Substitutions in a minibinder against a bacterial GIY-YIG protein

A loop tryptophan, flanked by lysines and nonpolar side chains, marked the binding site on the target, a bacterial GIY-YIG domain-containing protein. All structures were computer models, and the effects on binding were predicted from them, not measured.

Target sequence: MGAYVYILRCADGSLYVGSTRDLGPRIEQHQSGRGAAYTAKRLPVELAFSQEFECISDAWAMERKLHGWSRAKRQAVIDGRFDLLPGLSTRRSAKRSTPE

Starting minibinder, 93 residues: MSALTFYLLVYAYDFLDDVRSELERKRRAGRDTRRDRRRLRRVAVAFRSLFDFARRTRSRRLVRRLLAHLDYLIRYFGTPPGLARAIAEVRAQ

Folding the sequences together gives this model.
């Protein structure tokens, strides 16, 4: 038995973060327009990421944390690229001015 | 991946990104941030190595080691109050 944090990709490209005990039914609820007002106005939606937790309180804490994140950070979750930090991967940002 | 590993990835990523953002704000305000940015890069490199290792394993023991390294790095480079609260919240889970 688990709890989940999930991220939906909406039709407008936005990312919606939620949590639930029952991932399948909750995603169906969103896809039918009965999940939340935000996603109902941005159908179709698709599941982009999910993470299982042992209890719902951990999923709630993580949901709240991700709600405070930018789209770029939420995208990093979806891509599994936690090893990349914006602005610190400066080799790819060679146009960045001097470190001074 | 395991829930604990995901927690570590999220909170550590958030910590390093917060430090980066604060240093960028100071830089834009005209403060000299060269030494602090050099320190952050060293921490980020070490952290990526730990994250790459933790991502390959589902061992809770290895995740606890990552927490210890995170605590070590925070002690060495300092801890913003908000991060300290977030760590306490993770440990209370």
């Amino acid at each position: 038995m688990g709890a989940y944090v999930y991220i939906l990709r909406c039709a407008d490209g936005s990312l919606y973060v939620g949590s639930t005990r029952d991932l399948g039914p909750r995603i169906e609820q969103h896809q039918s327009g009965r999940g939340a007002a935000y996603t109902a106005k941005r159908l179709p939606v698709e599941l982009a990421f999910s993470q299982e937790f042992e209890c719902i309180s951990d999923a709630w804490a993580m949901e709240r944390k991700l709600h405070g994140w930018s789209r770029a950070k939420r995208q990093a979750v979806i891509d599994g690229r936690f090893d990349l930090l914006p602005g610190l991967s400066t080799r790819r940002s060679a146009k960045r001015s001097t470190p001074e | 991946m395991s829930a604990l590993t995901f927690y570590l990835l999220v909170y550590a990523y958030d910590f390093l990104d917060d430090v980066r953002s604060e240093l960028e704000r100071k830089r834009r305000a005209g403060r000299d941030t060269r030494r602090d940015r050099r320190r952050l890069r060293r921490v980020a490199v070490a952290f990526r190595s730990l994250f790459d290792f933790a991502r390959r394993t589902r061992s809770r023991r290895l995740v606890r080691r990552l927490l210890a390294h995170l605590d070590y790095l925070i002690r060495y480079f300092g801890t913003p109050p908000g991060l300290a609260r977030a760590i306490a919240e993770v440990r209370a889970q």

The binder's first helix lay across target Phe53, Met62, Trp69 and Phe82, and its second helix touched target Phe82, Asp83 and Leu88. Each round made one substitution in the best design so far.

Round 1 tried Y7R in the first helix, and the variant was a stronger predicted binder. Arginine kept the tyrosine's packing against target Phe53, Asp58 and Met62 but lost its hydrogen bond to the Asp58 backbone. A positive charge may have suited that acidic neighbour, although no salt bridge appeared. Y7R was kept.

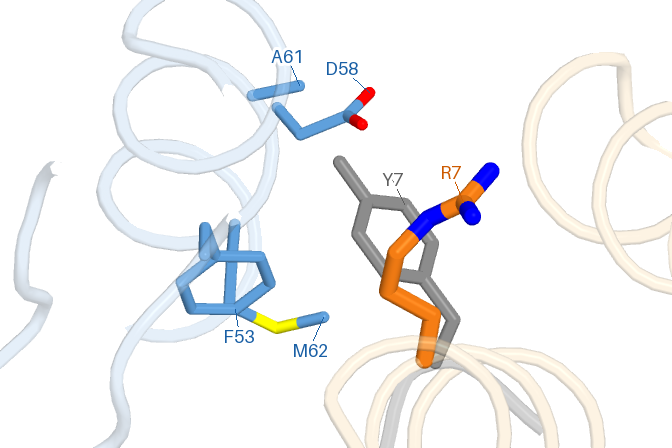
Y7R, with the old side chain gray, the new one orange, and target Phe53, Asp58, Ala61 and Met62 blue. The close-ups each come from a single predicted structure, whose polar contacts are dashed; the description keeps to bonds found in a majority of the models.

In round 2, A3V basically pushed predicted binding nowhere, and Ala3 stayed. Early in the first helix, valine still met target Phe53 and also reached Gln51, but binder Met1 lost its backbone hydrogen bond to that glutamine, perhaps cancelling the gain.

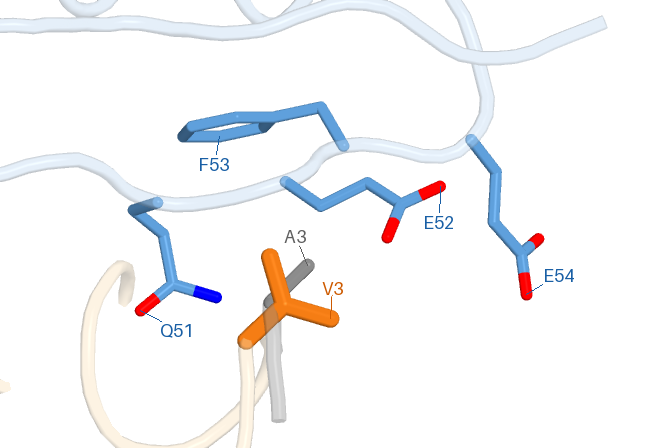
A3V beside target Gln51, Glu52, Phe53 and Glu54.

With F51S in round 3, binding was expected to be better. The second-helix phenylalanine had rested against target Gly80 and Phe82, whereas serine touched only Phe82. An improvement with less contact suggested that the ring had been too bulky here. F51S was carried forward.

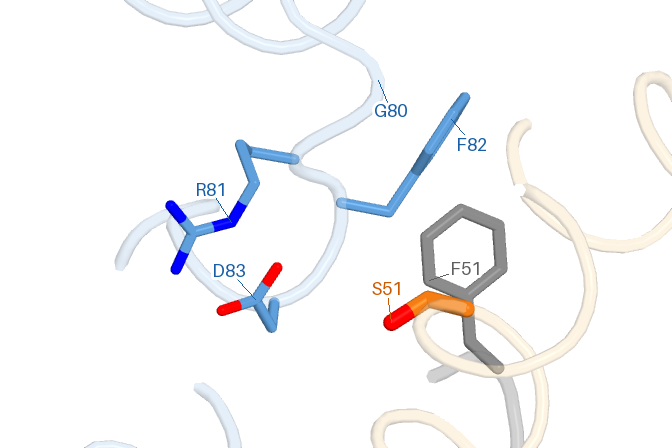
F51S with target Gly80, Arg81, Phe82 and Asp83.

Round 4, R41I, amounted to a downgrade in modelled binding and was dropped. The second-helix arginine had no stable target partner, and isoleucine reached target Leu88. However, the binder shifted, separating its Arg7 from target Asp58 and its Tyr11 from target Met62, which may have outweighed the new packing.

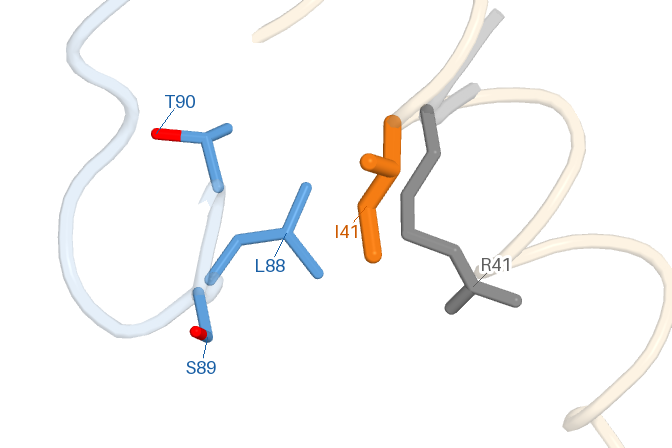
R41I near target Leu88, Ser89 and Thr90, with the old binder laid onto the new pose.

Round 5's variant, S51W, was a weaker predicted binder, so Ser51 remained. Tryptophan regained contact with target Gly80, but the binder moved: its Phe6 left target Phe82, and its Arg7 left target Phe53 and Asp58. A large ring here apparently disturbed the seating of the first helix.

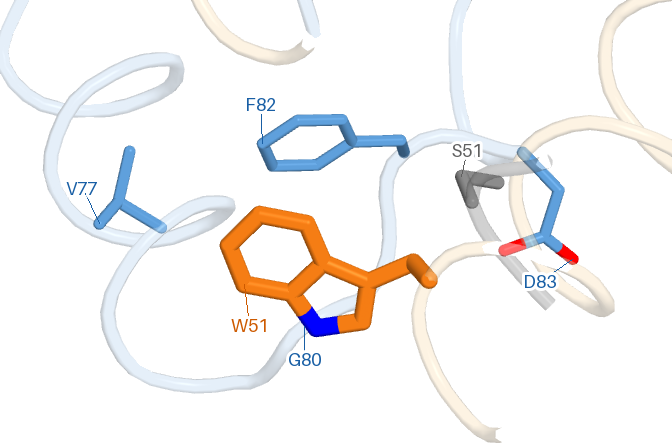
S51W among target Val77, Gly80, Phe82 and Asp83.

In round 6, S51A left computed binding basically unmoved and was not adopted. Alanine touched target Phe82 and Asp83, while binder Arg48 lost contact with that aspartate. Across the residues tried at position 51, small size seemed to matter more than a hydroxyl.

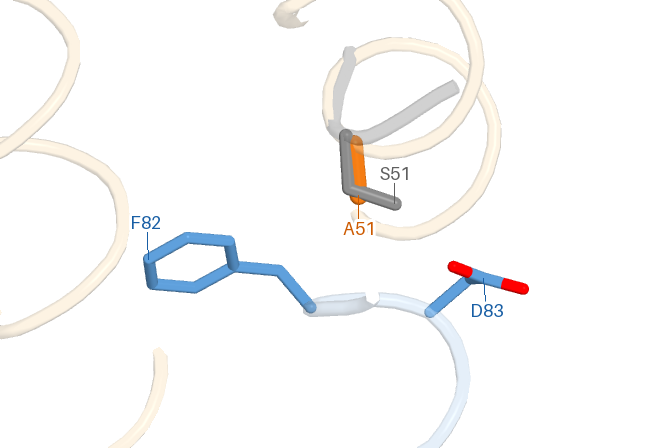
S51A next to target Phe82 and Asp83.

With Y13I in round 7, binding was expected to be comparable. Midway along the first helix, isoleucine held target Trp69, Leu85 and Pro86, giving up Lys73, Leu88 and a hydrogen bond to the Pro86 backbone. Nonpolar cover of this patch appeared sufficient. Tyr13 stayed.

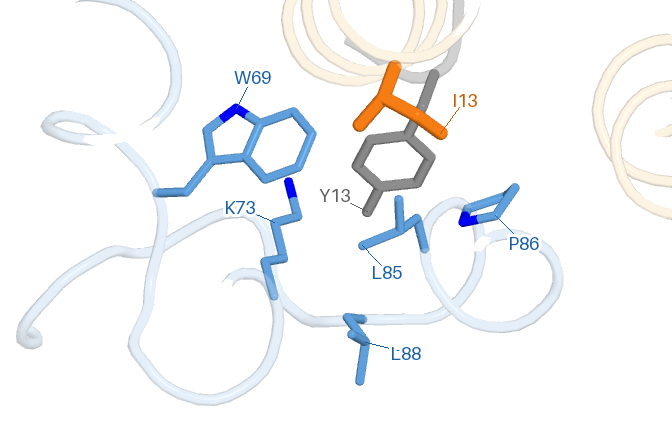
Y13I with target Trp69, Lys73, Leu85, Pro86 and Leu88.

Round 8, F6T, was a large predicted downgrade and was rejected. The first-helix phenylalanine had nestled among target Phe49, Gln51, Phe53, Met62, Val77 and Phe82. Threonine reached only Gln51, hydrogen bonding to it while binder Met1 ceased to. The small polar side chain presumably left a mostly hydrophobic pocket unfilled.

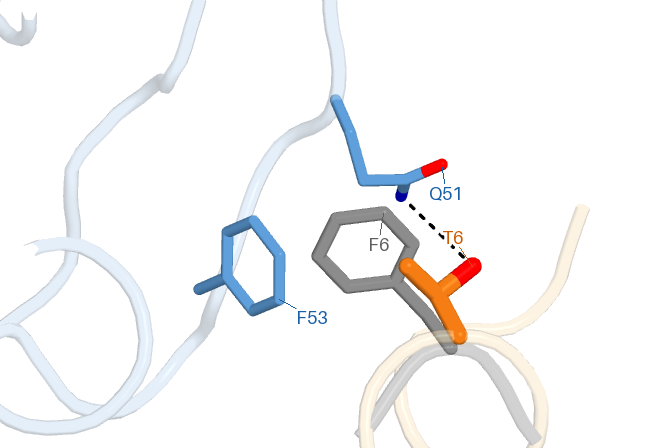
F6T by target Gln51 and Phe53, with the old binder superimposed on the new pose.

Round 9's variant, R37V in the second helix, was computed to bind more weakly and was set aside. Neither side chain touched the target consistently. The binder shifted toward contacts with target Leu88, while its Arg7 and Tyr11 lost the same partners as in round 4. The contacts did not explain the movement.

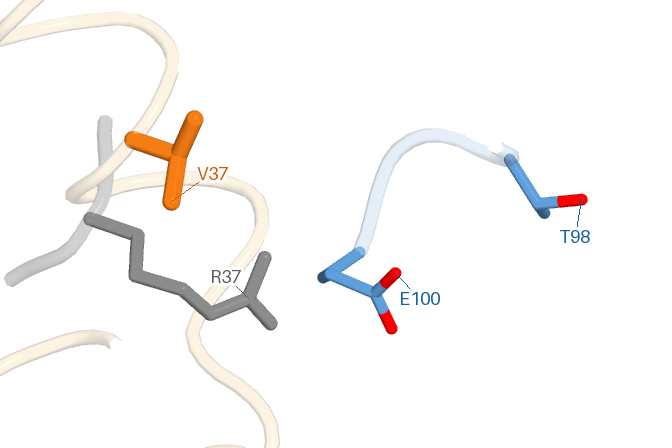
R37V with target Thr98 and Glu100.

In round 10, M1W pushed predicted binding sharply downward and was discarded. At the binder's N-terminus, methionine had leaned on target Phe82 while its backbone hydrogen bonded to target Gln51. Tryptophan held neither contact, probably because its rigid rings could not fit where the flexible chain had.

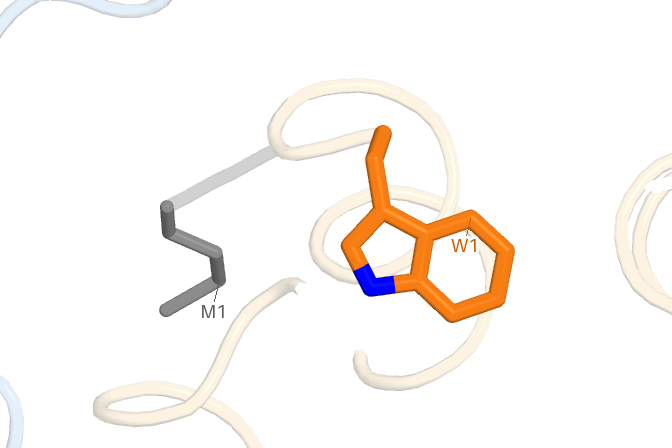
M1W, with the old binder laid onto the new pose and no target residue near enough to draw.

With R20N in round 11, binding was expected to be poorer, and Arg20 stayed. This first-helix position traded target Gly87 for Leu88, while binder Arg7 lost target Asp58 and binder Ser51 lost target Phe82. Those distant losses may have mattered more than the local exchange.

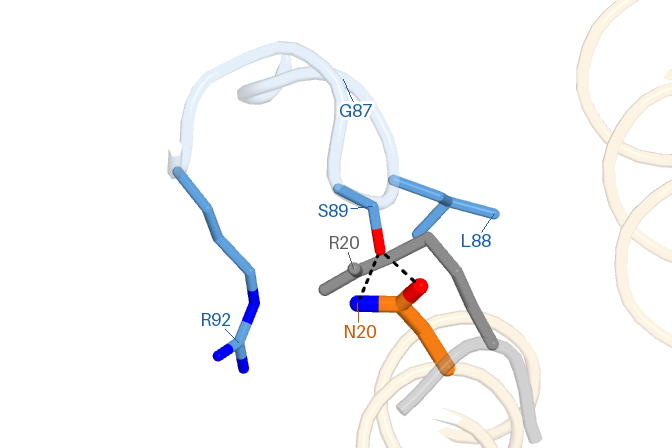
R20N beside target Gly87, Leu88, Ser89 and Arg92.

Round 12, R27W, counted as a large upgrade to predicted binding and was kept. Late in the first helix, neither residue made lasting target contact in this round. The binder repositioned, moving its Ser51 from target Phe82 to Asp83 and bringing its Ala54 against both, while its Arg7 and Arg48 left target Asp58 and Asp83, respectively. The benefit may have come from this reseating, whose cause was unclear.

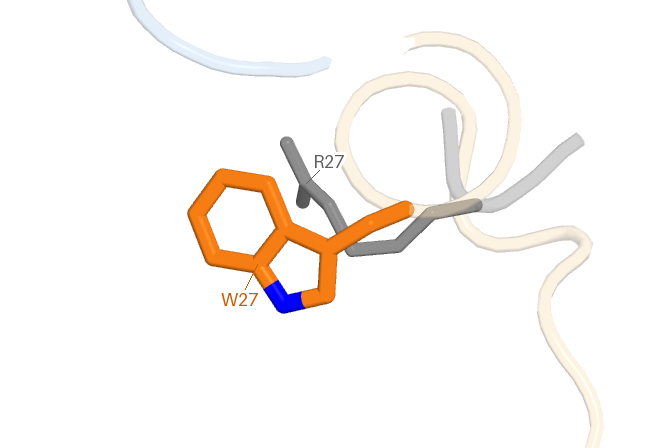
R27W, with the old binder overlaid on the new pose and no target residue within drawing range.

Round 13's variant, Y11F in the first helix, was a weaker modelled binder and was dropped. Both rings lay against target Met62 and Lys65. Binder Arg20 gained a hydrogen bond to target Ser89, and binder Ala54 lost target Asp83. Nothing clearly explained the hydroxyl's advantage.

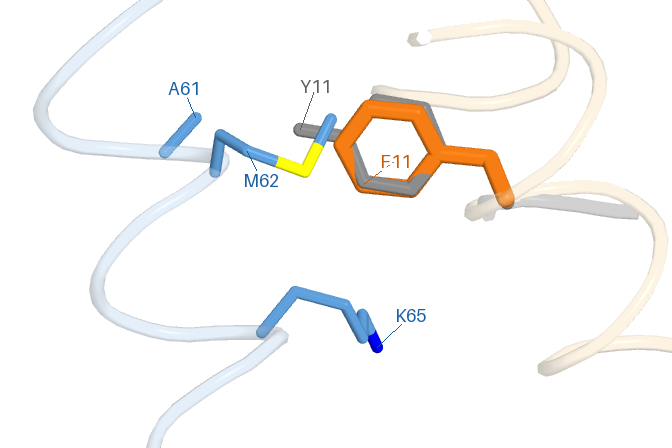
Y11F against target Ala61, Met62 and Lys65.

In round 14, Y13F basically moved predicted binding neither way, and Tyr13 remained. Phenylalanine lost hydrogen bonds to target Lys73, Ser89 and the Leu85 backbone but still covered Trp69, Lys73, Leu85 and Pro86. As with isoleucine, packing seemed to be what counted.

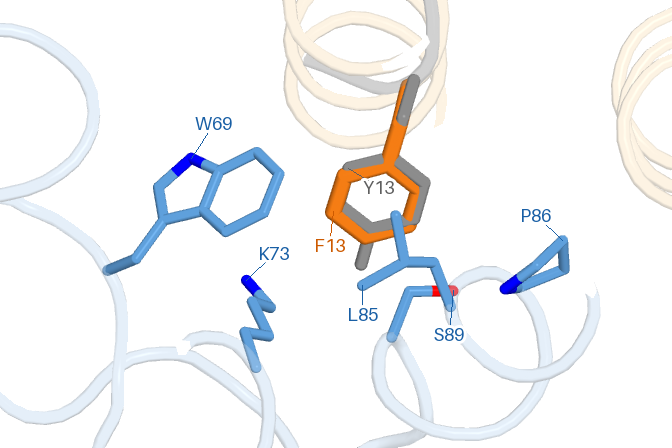
Y13F with target Trp69, Lys73, Leu85, Pro86 and Ser89.

With A29Y in round 15, binding was expected to be similar, and Ala29 stayed. At the far end of the first helix, neither residue engaged the target, and no other contacts changed.

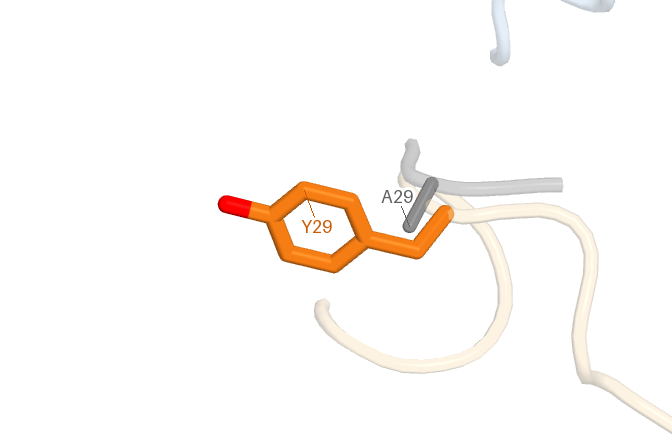
A29Y, with no target residue close enough to show.

Round 16, A3Y, was a predicted downgrade and was not kept. Tyrosine retained target Phe53 and added a hydrogen bond to Glu54, but binder Glu89 came close to the likewise negative target Asp58. That approach had also accompanied the neutral A3V, so the ring's bulk was perhaps the likelier cost.

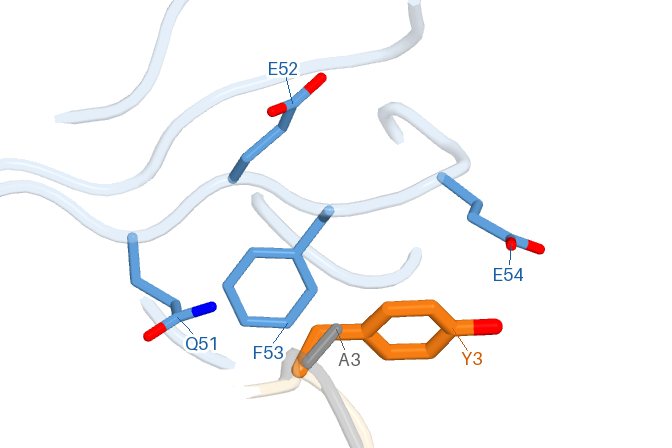
A3Y beside target Gln51, Glu52, Phe53 and Glu54.

Round 17's variant, L50Y, was a stronger predicted binder and was carried forward. The second-helix leucine had made no regular target contact, whereas tyrosine reached target Leu85 and Pro86. Binder Arg20 also met target Ser89. Aromatic rings pack well against proline, and this one plausibly extended the nonpolar patch around binder Tyr13.

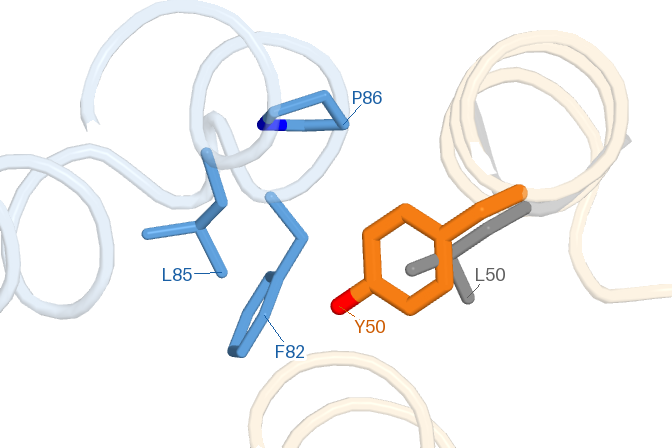
L50Y with target Phe82, Leu85 and Pro86.

In round 18, Y13F, now alongside binder Tyr50, left computed binding basically level and was not adopted. The ring kept target Trp69, Lys73 and Leu85 but lost Pro86 and its hydrogen bonds. Binder Val10 left target Leu66, while binder Arg7 gained a possibly compensating salt bridge to target Asp58.

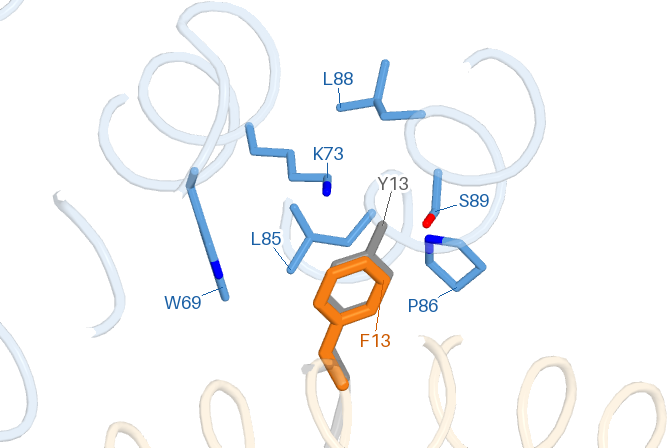
Y13F among target Trp69, Lys73, Leu85, Pro86, Leu88 and Ser89.

With M1R in round 19, binding was expected to be far poorer, and Met1 stayed. Arginine lost target Phe82 and only grazed Gln51. The binder shifted, and its Tyr13 and Asp17 lost their hydrogen bonds to target Ser89. Charge apparently suited methionine's nonpolar niche no better than bulk had.

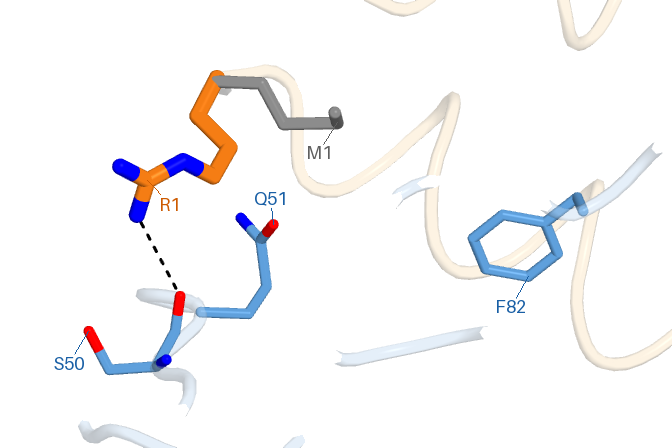
M1R near target Ser50, Gln51 and Phe82.

The best design overall was Y7R+R27W+L50Y+F51S, predicted to bind far better than the start, with a confidently modelled interface.

Final sequence: MSALTFRLLVYAYDFLDDVRSELERKWRAGRDTRRDRRRLRRVAVAFRSYSDFARRTRSRRLVRRLLAHLDYLIRYFGTPPGLARAIAEVRAQ

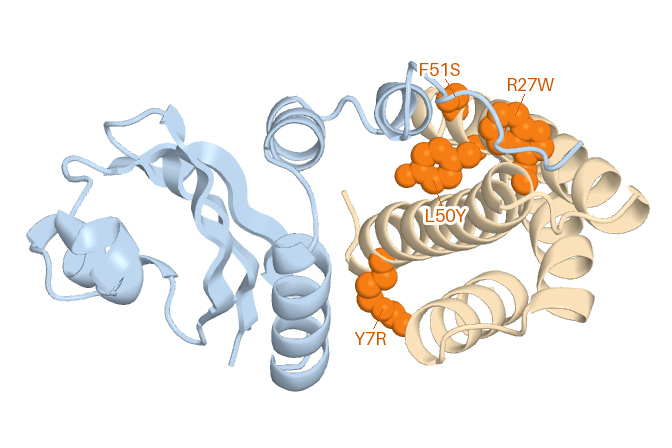
The final complex, with the target pale blue, the binder pale orange, and side chains that differ from the start as orange spheres.

The predictions favored a binder anchored by a large hydrophobic residue, Phe6, in the pocket around target Phe53, Met62 and Phe82, and by a flexible, nonpolar Met1 against target Gln51 and Phe82. Along the first helix they preferred alanine or valine at 3, arginine at 7 and 20, tyrosine at 11, and a sizeable hydrophobic side chain at 13 over target Trp69 and Leu85. Binder Asp14 and Asp17 formed salt bridges with target Lys65 and Lys73 but were never varied. Tryptophan was favored at 27, where it touched target Arg96 in the final model.

On the second helix, the predictions favored tyrosine at 50, reaching target Leu85 and Pro86, next to a small residue at 51. They argued against large rings at binder positions 3 and 51, a small polar residue at 6, bulk or positive charge at 1, and branched nonpolar replacements for the binder's Arg37 and Arg41.